Interviewer: What is the target, and where does the binder sit?

Designer: The target is VapC, a bacterial ribonuclease. A helical minibinder of 92 residues lies against a site made of helices and adjoining loops, with both nonpolar and charged side chains. Every structure here, and every verdict on whether binding rises, falls or holds, is computed rather than measured.

Interviewer: Here is the target sequence: MIVIDTSAIIAIFREEPEAAQFARLIASDDQPVLSSGNLLETAIVLRGLKDIQPAKAERWLDDFIAEAGIRIEPVTTEQAGYARSAHLRFGKGTGHKAALNYGDCFAYALAKALNAPLLCKGNDFPLTDIPLVA

The binder starts from this parent sequence: MSEEEKRRLEAELAALVPELRALLREFVRLRKNRIDPPRAIALTRRAVLVFLRASTILKYLARNDAEGAAEYRRQARQITPEFVPAVREAQQ

Can I order L49E in the binder without worrying about losing binding?

Designer: No, predicted binding drops sharply. Leu49, on the binder's second helix, rests against the target's Trp60, Asp63 and Phe64. Glutamate gives up those contacts and lies beside the target's Glu67, so lost nonpolar packing and charge repulsion probably both contribute. Other contacts rearrange too, with binder Arg45 replacing Arg31 in a salt bridge to the target's Glu15. Leu49 stays.

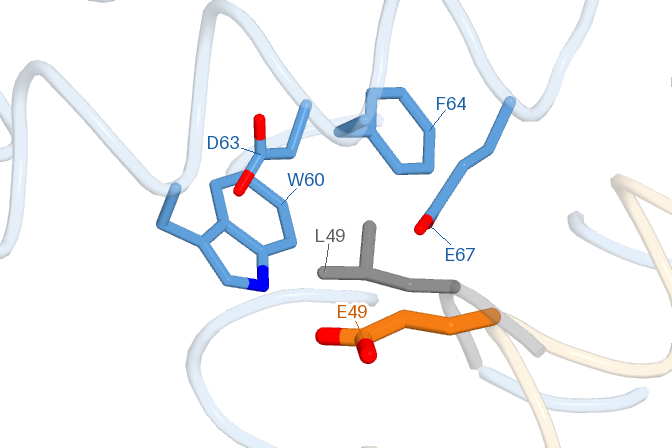
L49E, with the old side chain in gray, the new one in orange, and target residues Trp60, Asp63, Phe64 and Glu67 in blue. Here and below, any dashes link polar atoms that lie close in one sampled model; the text follows the consensus of the predictions, so the two can differ.

Interviewer: If R45F were made, would you call the result a stronger or weaker binder?

Designer: Much weaker, by prediction. Arg45, on the binder's second helix, lies against the target's Phe13 and Trp60, hydrogen-bonds to the Phe13 backbone and forms a salt bridge with Asp51. Its own backbone also bonds to Trp60. Phenylalanine still meets both aromatic residues but loses the polar links, suggesting that packing alone is not enough here.

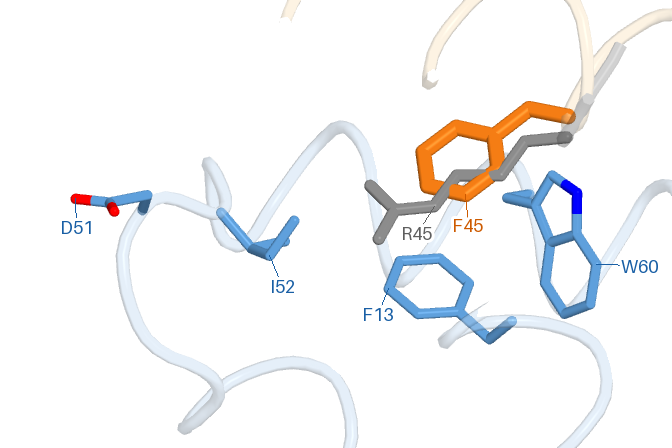
R45F with target residues Phe13, Asp51, Ile52 and Trp60.

Interviewer: How is the thermodynamic favourability of binding affected by T44Y?

Designer: It is predicted to go up. Thr44, also on the binder's second helix, contacts only the target's Glu15. Tyrosine keeps that contact and reaches the target's Ile12, settling against it and hydrogen-bonding to its backbone. Binder Ile41 and Val84 also gain contacts, with the target's Glu15 and Arg24 respectively. The larger side chain plausibly fills space that threonine leaves open. This mutant becomes the parent sequence.

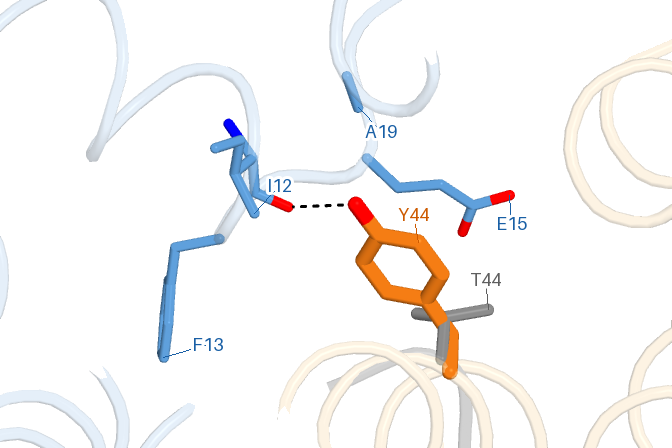
T44Y with target residues Ile12, Phe13, Glu15 and Ala19.

Interviewer: How would binding shift if the binder took on P18V?

Designer: It would probably not shift, according to the modelling. Position 18 is on the binder's first helix, where neither proline nor valine makes lasting contact with the target. The parent sequence keeps proline.

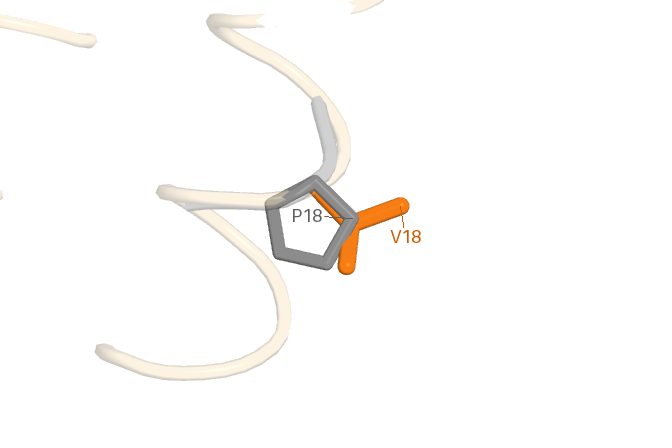
P18V, with no target residue near enough to be shown.

Interviewer: Would P81E help or hurt the interaction?

Designer: It is predicted to help. Neither residue at this position on the binder's third helix holds a contact with the target, so the contacts don't explain the gain. Replacing proline may steady the helix, but that is only an inference. P81E joins T44Y in the parent sequence.

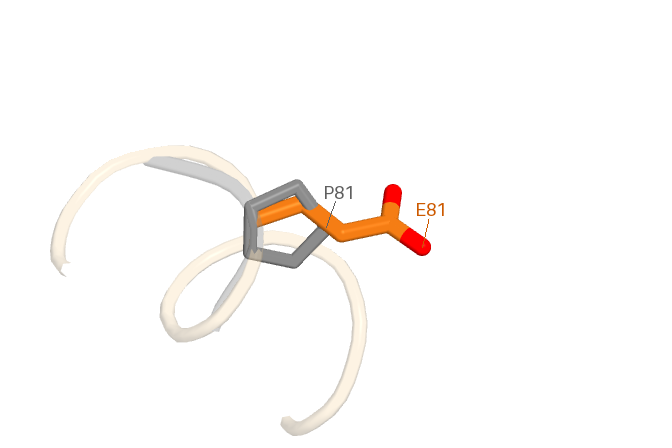
P81E, with no target residue within drawing range.

Interviewer: Any binding penalty from V48A?

Designer: None is predicted, and no bonus either. Val48, on the binder's second helix, nestles against the target's Ile12 and Phe64, while alanine only grazes Ile12. Binder Arg31 gains a contact, and Ile41 and Leu52 each give one up. The surrounding interface apparently tolerates a smaller nonpolar residue, but valine stays.

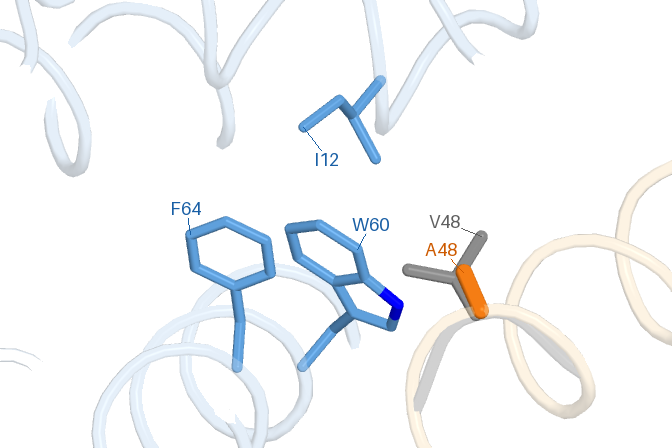
V48A with target residues Ile12, Trp60 and Phe64.

Interviewer: Can I order T56A without risking binding?

Designer: Yes, binding is expected to hold steady. Thr56, on the binder's second helix, hydrogen-bonds to the backbone of the target's Glu67. Alanine has no hydroxyl and just brushes that residue. The bond seems to add little, perhaps because water serves as well. The parent sequence is unchanged.

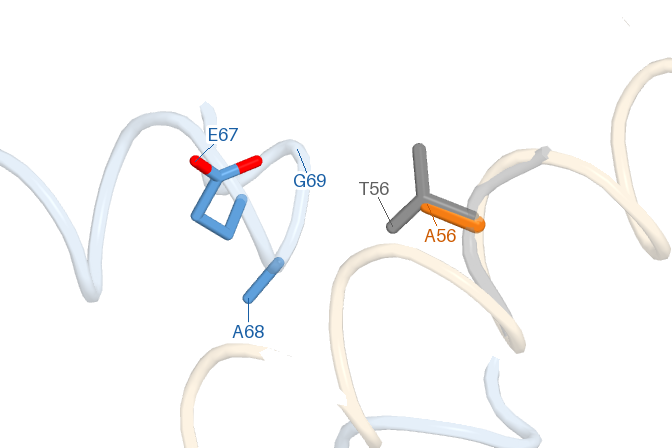
T56A with target residues Glu67, Ala68 and Gly69.

Interviewer: Would R88E make a stronger or weaker binder?

Designer: Neither; it is modelled as comparable to the parent sequence. Arg88, on the binder's third helix, skims the target's Ala20 and Gln21. Glutamate gains a hydrogen bond to Gln21, while binder Arg45 loses its packing against the target's Trp60. These changes may be minor or may cancel, and the mutation is not kept.

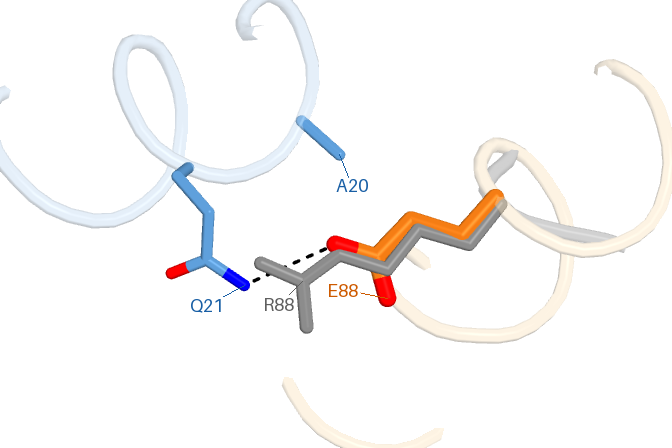
R88E with target residues Ala20 and Gln21.

Interviewer: What does R88H do to the favourability of binding?

Designer: The computed favourability is essentially unaffected. Histidine makes only glancing contact, with the target's Pro17 and Ala20. Binder Phe83 picks up Ala20, and binder Arg45 again loses packing with the target's Trp60. With arginine, glutamate and histidine faring alike, this looks like a permissive edge position. Arg88 remains.

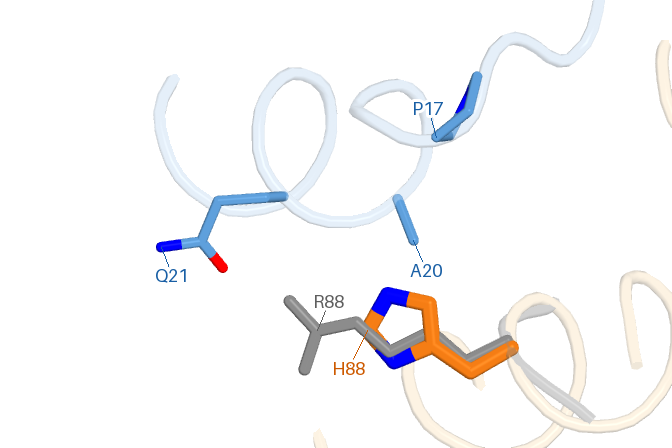
R88H with target residues Pro17, Ala20 and Gln21.

Interviewer: How would binding shift with Y44F?

Designer: No real shift is predicted. Phenylalanine loses tyrosine's packing and hydrogen bond with the target's Ile12, and lies against Glu15 and Ala19. Binder Ile41 lets go of Glu15, while binder Phe83 gains the target's Ala20. The advantage over threonine therefore seems to come from the aromatic ring more than the hydroxyl. Tyr44 stays.

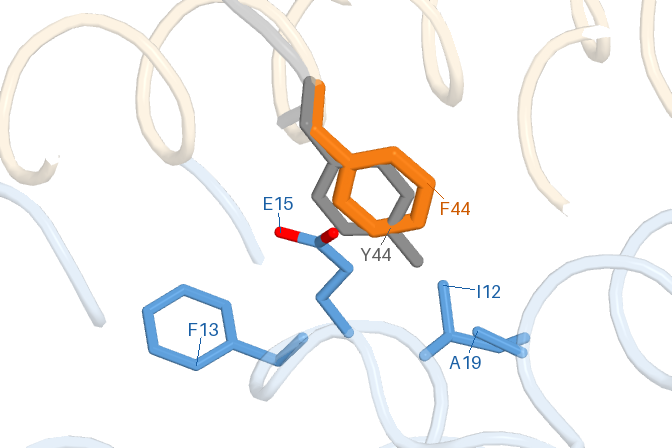
Y44F with target residues Ile12, Phe13, Glu15 and Ala19.

Interviewer: Would R53A help or hurt?

Designer: It would hurt badly, the prediction says. Arg53, on the binder's second helix, lies along the target's Glu67 and forms a salt bridge with it. The alanine mutant cannot be placed reliably on the target, so its contacts are unknown. Losing that charge pair is a likely cause, and arginine is retained.

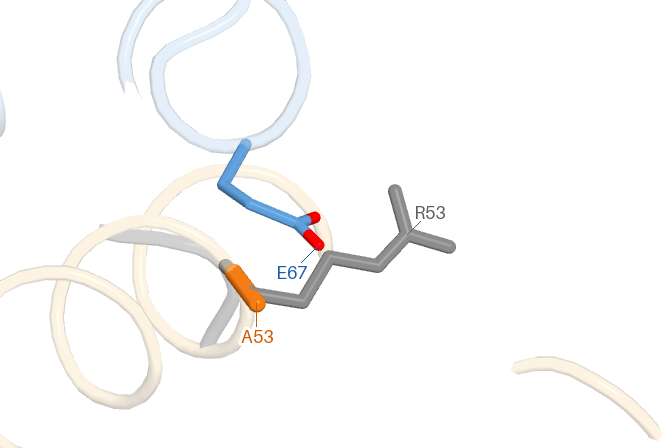
R53A laid onto the parent sequence's pose, with target residue Glu67.

Interviewer: Does F83H carry a binding penalty?

Designer: Neither a penalty nor a bonus is expected. In the parent sequence, Phe83 on the third helix leans on the target's Ala23. Histidine scarcely reaches it, and binder Ile41 loses the target's Glu15. Close packing at position 83 appears dispensable, though the parent sequence keeps phenylalanine.

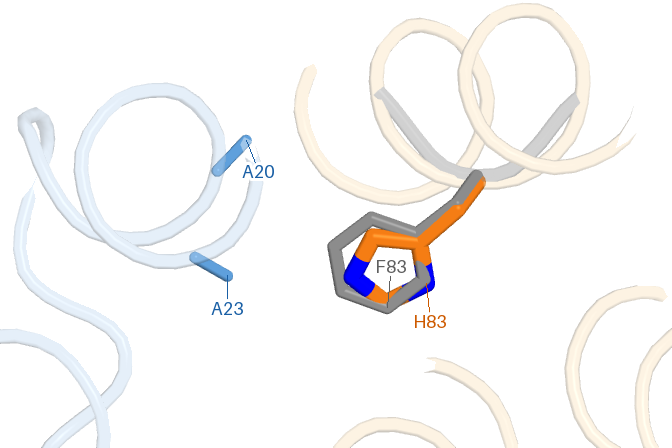
F83H with target residues Ala20 and Ala23.

Interviewer: Could I order T56S without fear of losing binding?

Designer: Yes, predicted binding holds. Serine preserves threonine's hydrogen bond to the backbone of the target's Glu67. Since alanine does as well without it, the position seems to accept various small residues. Thr56 stays.

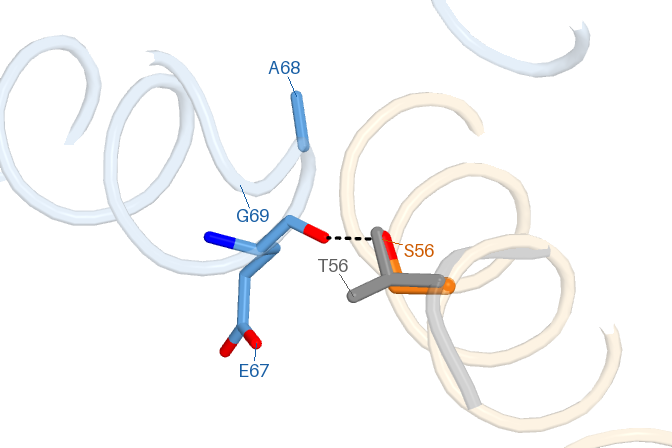
T56S with target residues Glu67, Ala68 and Gly69.

Interviewer: Would you call the F83E mutant stronger or weaker?

Designer: Weaker, as modelled. Glutamate loses phenylalanine's contact with the target's Ala23 and only brushes Ala20. Histidine also loosens that contact without cost, so the likelier problem is a negative charge beside these nonpolar alanines, or the loss of a ring. The mutation is dropped.

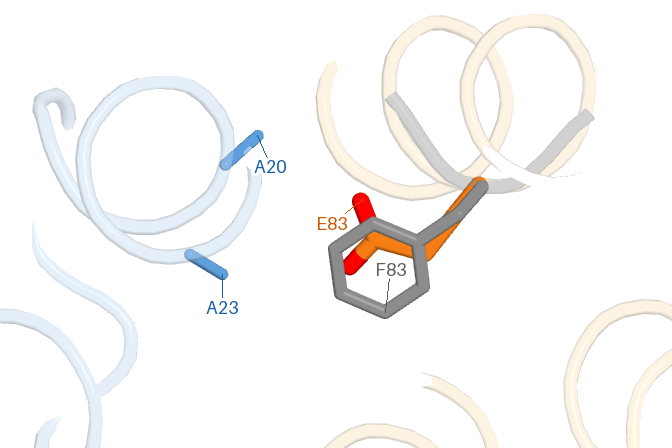
F83E with target residues Ala20 and Ala23.

Interviewer: How does I41D affect the thermodynamics of binding?

Designer: Predicted favourability stays about level. Ile41, on the binder's second helix, touches the target's Glu15. Aspartate puts a like charge near the target's Glu15 and Asp51, and binder Arg45 loses its hydrogen bond to the target's Phe13. Both changes look unfavourable, so the contacts don't explain the tolerance. Ile41 is kept.

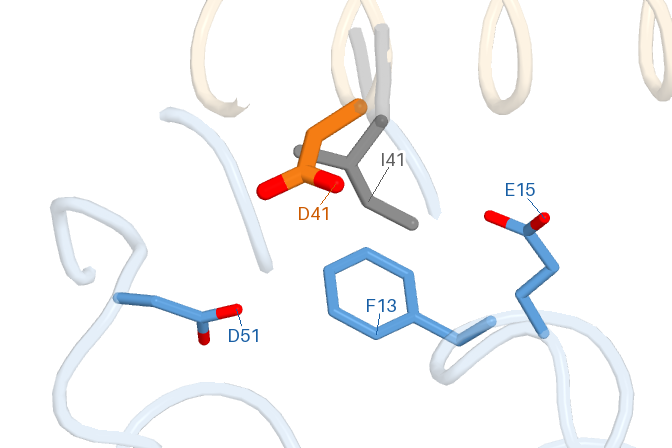
I41D with target residues Phe13, Glu15 and Asp51.

Interviewer: If the binder took on R31K, how would binding move?

Designer: It is expected to stay put. Arg31, on the binder's first helix, forms a salt bridge with the target's Glu15. Lysine does the same, though binder Ile41 loses touch with that glutamate. Either positive side chain seems to serve, and arginine stays.

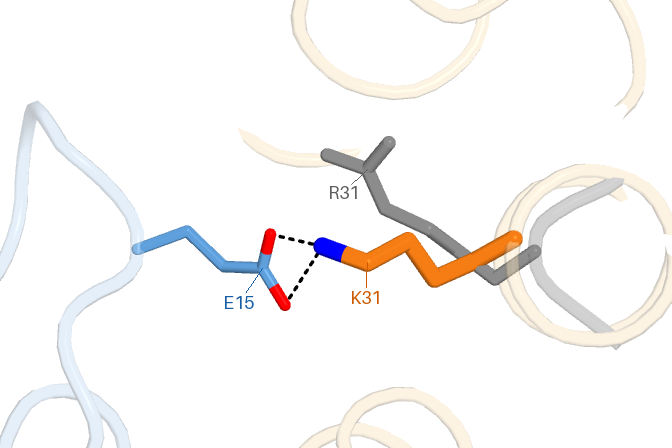
R31K with target residue Glu15.

Interviewer: Does S55A help or hurt the interaction?

Designer: Neither, really, in the prediction. Serine and alanine at this spot on the binder's second helix both sit against the target's Ala27, so the hydroxyl appears unnecessary. Ser55 remains.

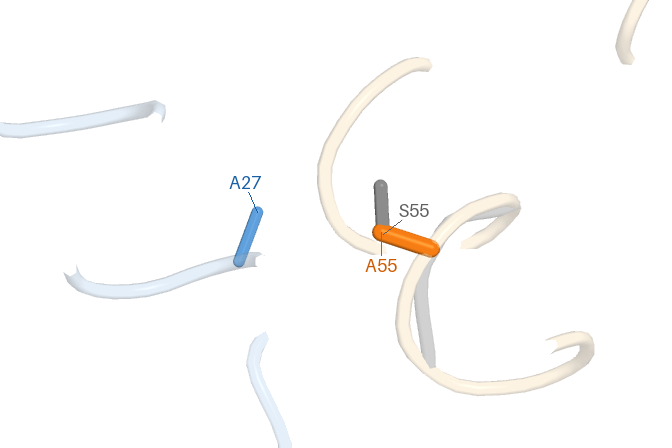
S55A with target residue Ala27.

Interviewer: Which design comes out best overall?

Designer: The one carrying T44Y and P81E. It is predicted to bind far better than the starting design, and its interface is modelled with confidence.

Its sequence is: MSEEEKRRLEAELAALVPELRALLREFVRLRKNRIDPPRAIALYRRAVLVFLRASTILKYLARNDAEGAAEYRRQARQITEEFVPAVREAQQ

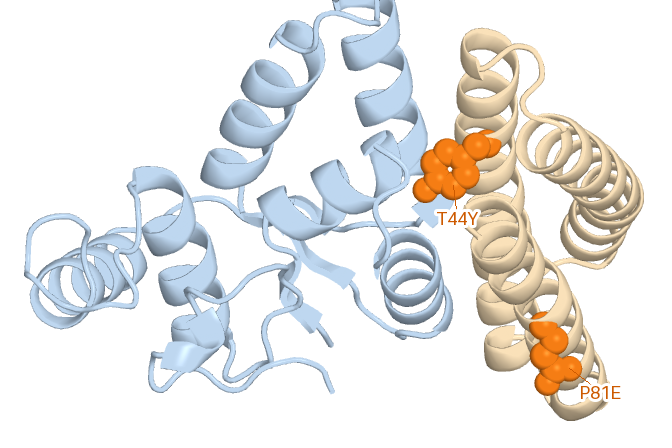
The whole final complex, with the target in pale blue, the binder in pale orange, and the T44Y and P81E side chains as orange spheres.

Interviewer: So what does this target want from a binder?

Designer: The predictions favor an interface carried by the binder's second helix. They call for nonpolar Leu49 against the target's Trp60 and Phe64, Arg45 making polar links around the target's Phe13 and Trp60, and Arg53 paired with the target's Glu67. They also favor an aromatic ring at binder position 44, beside the target's Glu15, and glutamate over proline at binder position 81, away from direct contact.

Binder positions 31, 41, 48, 55, 56 and 88 tolerate the mutations discussed, and 83 accepts phenylalanine or histidine. What the predictions argue against is glutamate at 49 or 83, where the binder faces nonpolar side chains, and trading the arginine at 45 or 53 for a nonpolar residue.